# Editing a minibinder against a bacterial DNA-binding protein

Target, a bacterial DNA-binding protein: MSPESNNLIPGSPKEWLVRAKSNLALARAEKPKEVFWEDMCYNAQQAAEKALKAVLQHFQITFRFIHDLEELIDTLEKSGITFPSDLKQAAVLTQYAIETRYPGHFEEITEADYRQALEIANRLVEWAEDVISAHNRNQELK

Starting minibinder: DIFALIRRAARGEELSDEERRYVVRNIFELRQLIRYLLEEAGEDSPAGRFYKYLDEVTEEAKRRLLEYYESQ

Folding the sequences together gives this model.
Amino acid sequence: MSPESNNLIPGSPKEWLVRAKSNLALARAEKPKEVFWEDMCYNAQQAAEKALKAVLQHFQITFRFIHDLEELIDTLEKSGITFPSDLKQAAVLTQYAIETRYPGHFEEITEADYRQALEIANRLVEWAEDVISAHNRNQELK
Amino acid sequence: DIFALIRRAARGEELSDEERRYVVRNIFELRQLIRYLLEEAGEDSPAGRFYKYLDEVTEEAKRRLLEYYESQ
């Protein structure tokens, strides 16, 4: 089955969201024994990052190509988009874009860390879909 | 002491790989707490001025640490 990305405009809000869902699907999958929890958390971080970028792109807000979710959220809020306060904890996922490049045995990412990261990423992707869909409906009514 | 490491990072001082990982592991949640406390206290209170200082120092430490990892 061909990935939906084959029909996407590069850099479009739809492409960002399709790729966010791809990372979310990887984060949600049953973990093979060879995979570390930080690898799963990395996919959760990528899903959240791409969901934020989908919204930023949809509203034509300039943003840096970064992994810092706190900065992306700040950019959204400074632009006047209401961001759910209970999802601001997504900024914590930024660590997973860093730590997977430099693994160590002194600080272990746990299954509990993963489940929190997955829940945040899932809610953020859902929020991004809802925001974009609601805005599109409002534009059609005009 | 994590705040000692954060102050060193914010000043651009060299941290070991272990020290960097420790700060990175904790700094994002710490910043969420600081920013919450700042909002609750208000910038005009003595506590709020302290939280504003912590926000600025931790922001600079975060920025330098992320730049370090991007340069590697």

Every structure and outcome here is computed rather than measured.

## 1. K62H

K62H ranks far lower than the starting design, which remains the running best. On binder helix 3, K62 lies against target D68 and forms salt bridges with target D68 and E70. With histidine there, the binder cannot be placed reliably. Histidine is shorter and mostly uncharged, so it probably cannot serve this acidic pair.

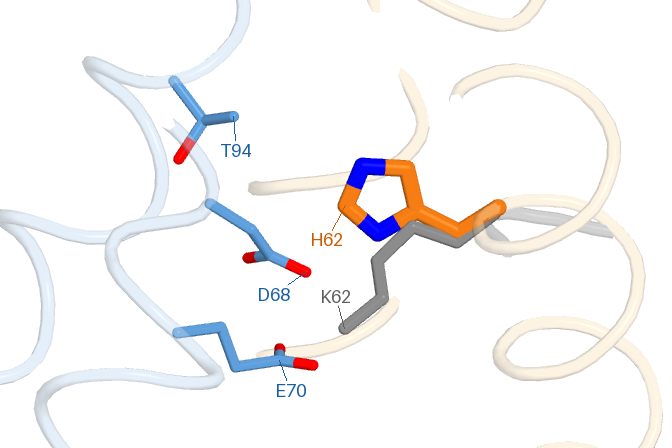
K62H overlaid on the earlier pose, with the old side chain gray, the new one orange and target D68, E70 and T94 blue. Only one of the repeated predictions is pictured each time, with dashes for its possible hydrogen bonds; the discussion ignores those that don't recur across predictions.

## 2. F28I+R35M+Q72E

F28I+R35M+Q72E is predicted to be strongly deleterious. On binder helix 2, F28 rests on target V92, T94, Q95 and I98, while R35 pairs with target E70 and D74. The binder's terminal Q72 touches target Y102. No dependable complex emerges for the variant. Losing the aromatic ring or the positive charge could each matter, but their effects cannot be separated.

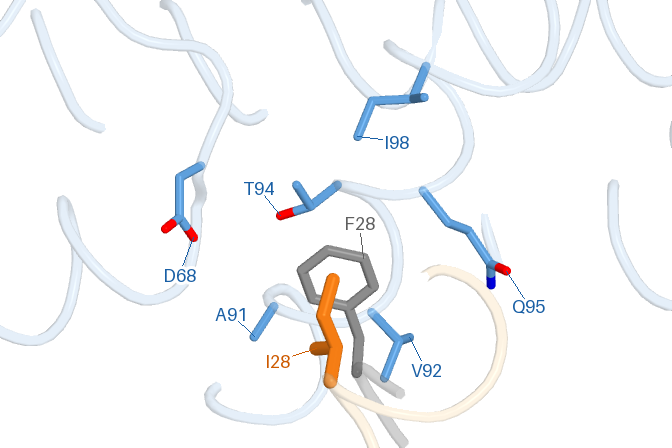
F28I with target D68, A91, V92, T94, Q95 and I98.

## 3. E29A

E29A outperforms the starting design in silico and becomes the running best. This helix 2 position only grazes target V92, whether it holds glutamate or alanine. Elsewhere, binder R21 gains a contact with target Y102. The local contacts do not explain the gain, although removing a negative charge near an acidic surface may help, as may alanine's preference for helices.

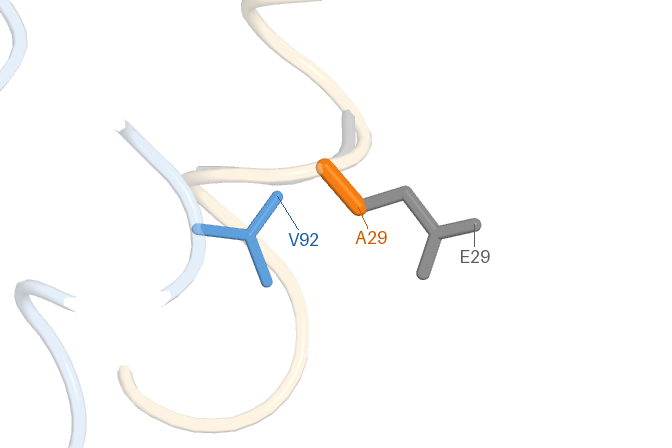
E29A beside target V92.

## 4. F28N

With F28N, the binder is predicted to bind much more weakly than the running best. The phenylalanine spans target V92, T94, Q95 and I98, whereas asparagine reaches only target A91 and V92. Binder R25 picks up target E107, and binder R21 leaves target Y102. This single edit suggests that the patch needs a large nonpolar surface, which a small amide cannot supply.

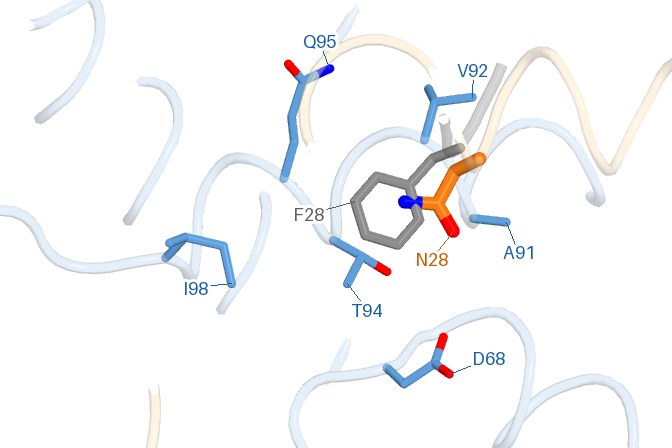
F28N among target A91, V92, T94, Q95 and I98.

## 5. R21P+L66R+Y69F

R21P+L66R+Y69F is far inferior by the score. In the running best, R21 on helix 2 contacts target Y102 and H105. On helix 3, L66 meets target D68 and I98, and Y69 meets target I98 and T100. The variant's placement is uncertain. Proline may disturb helix 2, and arginine may suit the nonpolar target I98 poorly; the effect of losing the tyrosine hydroxyl is unknown.

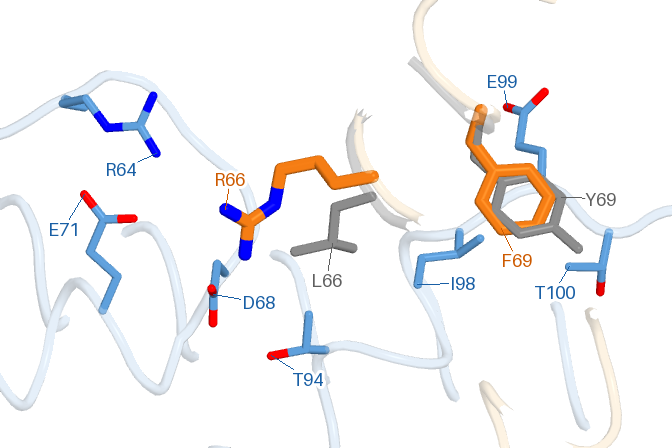
L66R and Y69F superposed on the earlier pose, near target D68, I98, E99 and T100.

## 6. V24T+F28E+R31G

V24T+F28E+R31G underperforms heavily in silico. Before these helix 2 edits, V24 and F28 share target Q95 and I98, and binder R31 forms a salt bridge with target E70. Afterwards there is no trustworthy binding mode. A charge at position 28 plausibly harms the same packing that asparagine lost, though the added polarity at 24 and a flexible, uncharged glycine at 31 may contribute.

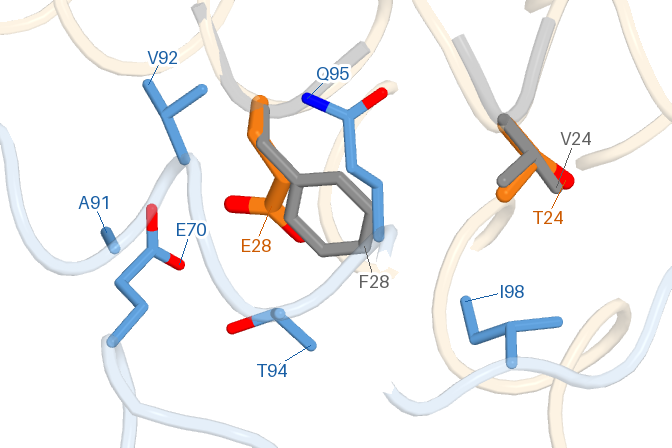
F28E and V24T set onto the earlier pose, with target V92, T94, Q95 and I98.

## 7. R21Q+F28L+R31M

The variant R21Q+F28L+R31M ranks far below the running best. It replaces the arginine lying on target Y102 and H105, the arginine paired with target E70, and the central phenylalanine. Its own contacts cannot be assigned with confidence. Leucine keeps position 28 nonpolar but may cover too little surface, and removing positive charges probably reduces attraction to this acidic site.

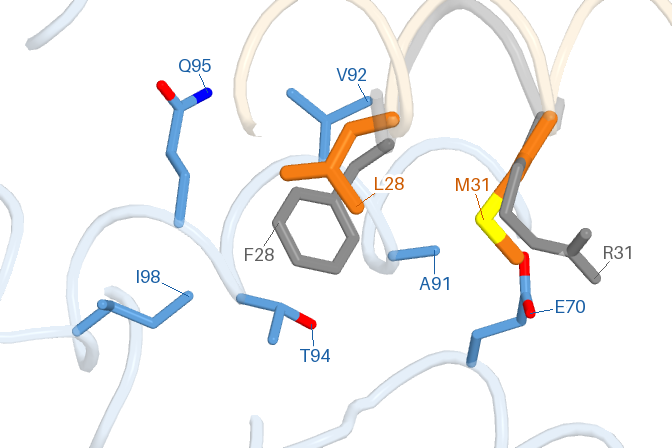
F28L and R31M mapped onto the earlier pose, with target E70, V92, T94, Q95 and I98.

## 8. A29I+R31P+Q32F

A29I+R31P+Q32F is predicted to be highly deleterious. On helix 2, I29 now presses against target V92, and P31 touches target E70 without the former salt bridge. Binder Q32 hydrogen-bonds to target E70 and contacts target A91, while F32 instead lies against target E70, I73 and K88. Binder F28 trades target V92 and Q95 for D68 and A91, and binder R21 loses target Y102. A mid-helix proline and added bulk may together displace the helix.

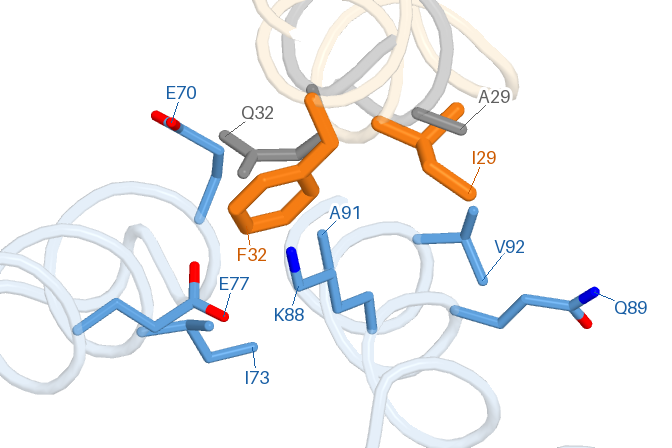
Q32F and A29I, with the old binder overlaid on the new pose, near target E70, I73, K88 and V92.

## 9. F28A+L66M+Y69L

Much weaker binding is predicted for F28A+L66M+Y69L. Binder A28 reaches only target A91 and V92, as asparagine did. Binder M66 keeps target D68 but loses I98, and binder L69 keeps target I98 but loses T100. A new salt bridge from binder R25 to target E107 does not compensate. Thinner packing around target I98 is a likely cause.

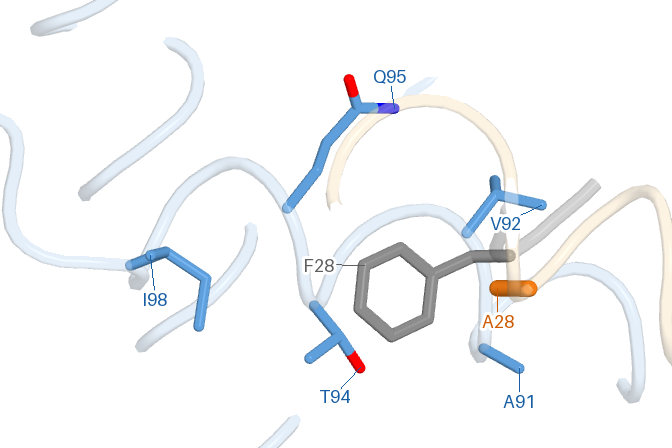
F28A facing target A91, V92, T94, Q95 and I98.

## 10. V24Y+R35Q+K62M

By the score, V24Y+R35Q+K62M is greatly inferior. In the running best, V24 fits against target Q95 and I98, while binder R35 and K62 between them pair with target D68, E70 and D74. The variant has no well-defined position on the target. Neutral glutamine and methionine cannot form those salt bridges, and tyrosine may be too large for the valine's space.

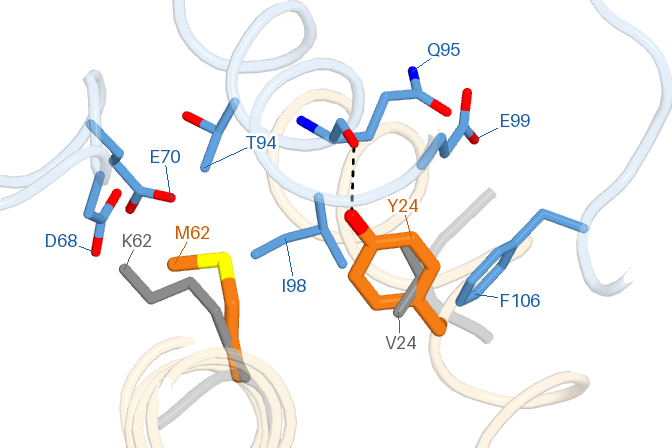
V24Y and K62M with target D68, E70, Q95 and I98.

## 11. F3W+E18A+R35K

F3W+E18A+R35K is predicted to be neutral and is not carried forward. Binder positions 3, on helix 1, and 18, on helix 2, make no persistent target contact before or after. K35 retains the salt bridges to target E70 and D74, suggesting that charge matters more here than arginine's shape. Binder R21 loses target Y102, so that contact may be dispensable.

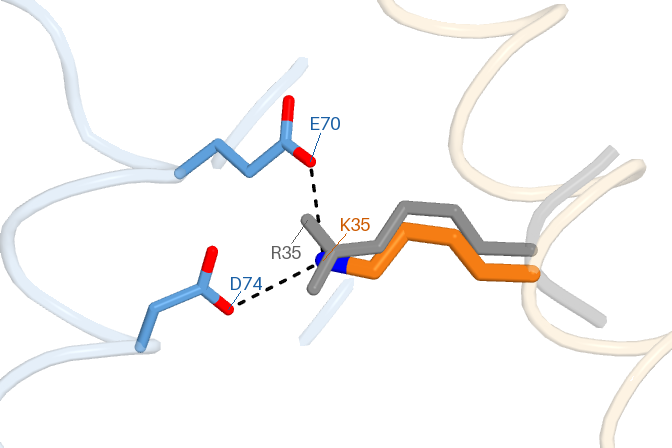
R35K beside target E70 and D74.

## 12. R25F+F28R+Y69S

R25F+F28R+Y69S ranks much lower than the running best. On helix 2, R25 hydrogen-bonds to target Q95 and the backbone of target E108, and forms a salt bridge with target D113. A phenylalanine side chain can do none of this. The other edits remove the rings flanking target I98. With no reliable complex to inspect, any of these losses could be responsible.

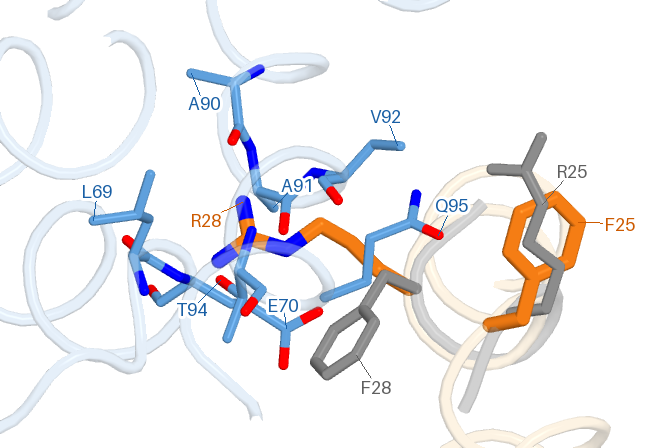
F28R and R25F overlaid on the earlier pose, near target E70, V92, T94 and Q95.

## 13. R25Y+D55K+K62L

In silico, R25Y+D55K+K62L underperforms by a wide margin. The edits remove the charges that pair binder R25 with target D113 and binder K62 with target D68 and E70, and the binding mode becomes unclear. D55 on helix 3 has no lasting target contact, so a lysine there is probably poorly placed to replace them.

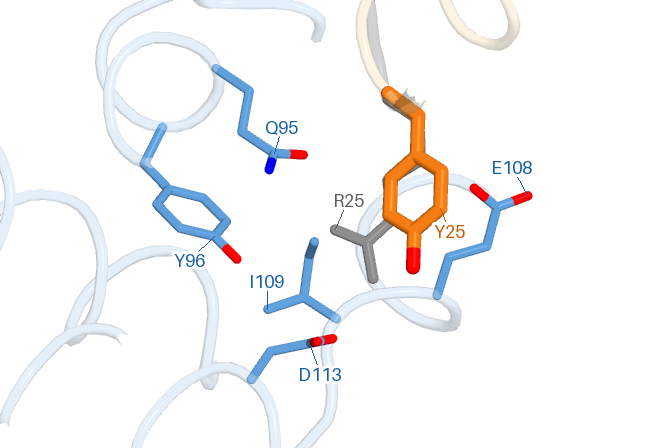
R25Y superposed on the earlier pose, with target Q95, E108 and D113.

## 14. R21Y+R25H+K62H

R21Y+R25H+K62H is predicted to bind far more weakly. It alters the binder residues that meet target Y102 and H105, target Q95 and D113, and target D68 and E70, respectively. No convincing arrangement is found. K62H was already strongly deleterious alone in the starting design and may suffice here, so little can be concluded about the other edits.

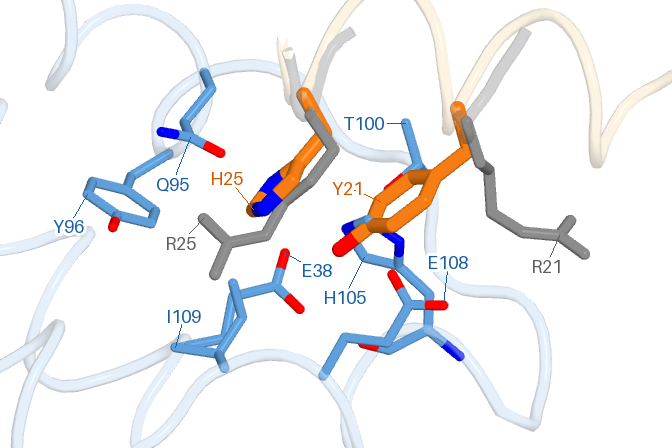
R25H and R21Y set onto the earlier pose, near target Q95, T100, H105 and E108.

## 15. R25N+R31K+Q32D

A large deleterious effect is predicted for R25N+R31K+Q32D. The new contacts are unresolved, but N25 lacks the reach and charge that link arginine to target D113. Binder D32 puts an acid where glutamine hydrogen-bonds to target E70, which may cause repulsion. K31 preserves the charge facing target E70, although its own effect is not isolated.

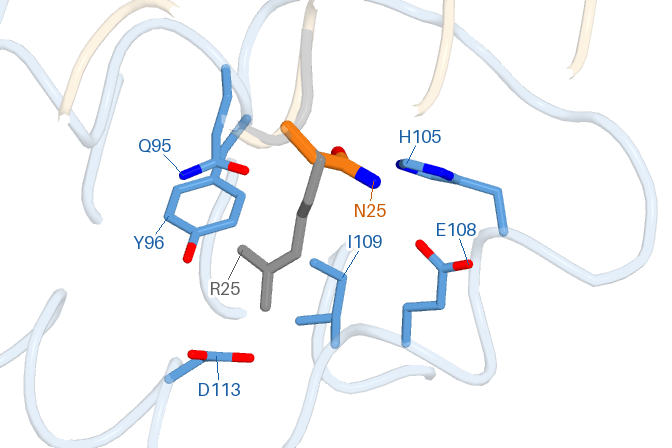
R25N mapped onto the earlier pose, with target Q95, E108 and D113.

## 16. A4E

A4E ranks about level with the running best and is not kept. Neither alanine nor glutamate at this helix 1 position contacts the target consistently. The added negative charge is presumably tolerated because it lies away from the interface.

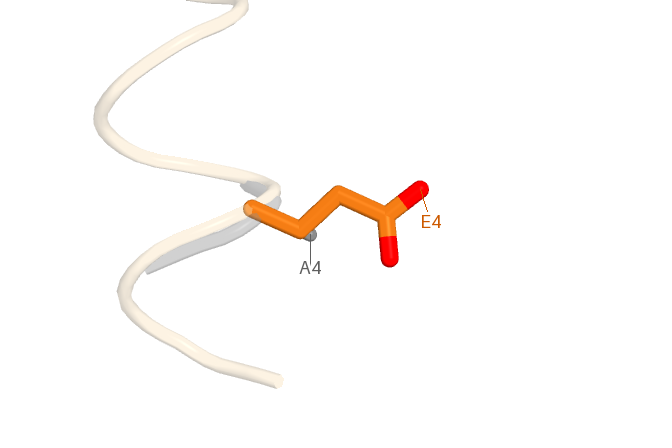
A4E, with no target residue near enough to be drawn.

## 17. R7Q+Q32V+T58S

R7Q+Q32V+T58S is predicted to be beneficial and joins E29A in the running best. Binder position 32 exchanges its hydrogen bond to target E70 and contact with target A91 for valine packing against target Q89. Positions 7, on helix 1, and 58, on helix 3, still have no stable target contact. Binder R21 gains target F106, and binder Y69 gains target E99. Q32V is the only edit at the interface, but no variant isolates it, so the gain belongs to the set.

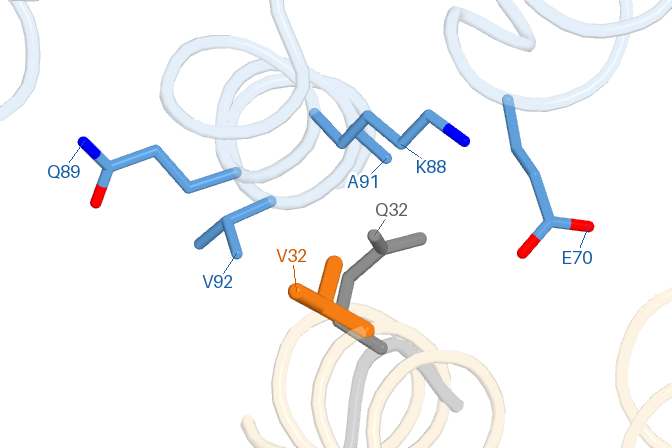
Q32V among target E70, K88, Q89, A91 and V92.

## The final design and what the target favors

The best design overall carries R7Q+E29A+Q32V+T58S. It ranks far higher than the start, and its interface is predicted with confidence.

Final sequence: DIFALIQRAARGEELSDEERRYVVRNIFALRVLIRYLLEEAGEDSPAGRFYKYLDEVSEEAKRRLLEYYESQ

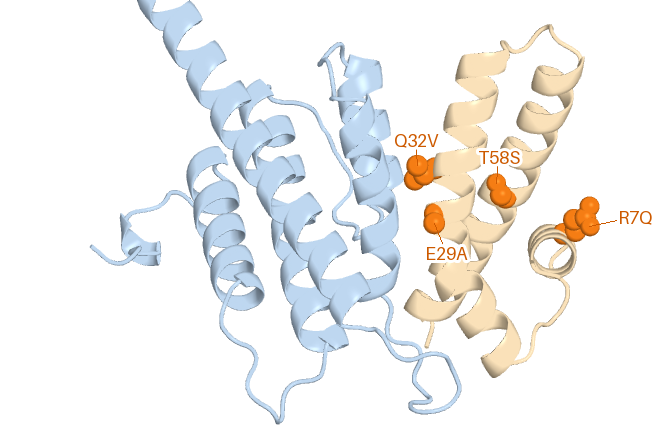
The whole final complex, with the target pale blue, the binder pale orange and side chains that differ from the start as orange spheres.

The predictions favor a nonpolar center bordered by positive charges. Binder F28 covers target V92, T94, Q95 and I98, and every variant replacing it ranks far lower, although only asparagine is tested alone. Binder V24, L66 and Y69 complete the packing around target I98. A compact nonpolar residue, a leucine and an aromatic ring appear to suit these positions, on the evidence of combined edits.

Around that center, the predictions favor long basic side chains: binder K62 for target D68 and E70, binder R31 for target E70, arginine or lysine at binder position 35 for target E70 and D74, and binder R25 for target Q95 and D113. Only K62 is supported by a single edit. Binder R21 adds contacts with the target loop at T100, Y102 and F106.

Small uncharged residues, alanine and valine, occupy binder positions 29 and 32 in the highest-ranked design. The changes to avoid, by these predictions, are shrinking F28 or making it polar, removing the charges that face the target's acids and, less certainly, placing proline or glycine in helix 2 or a bulky or acidic residue at position 32.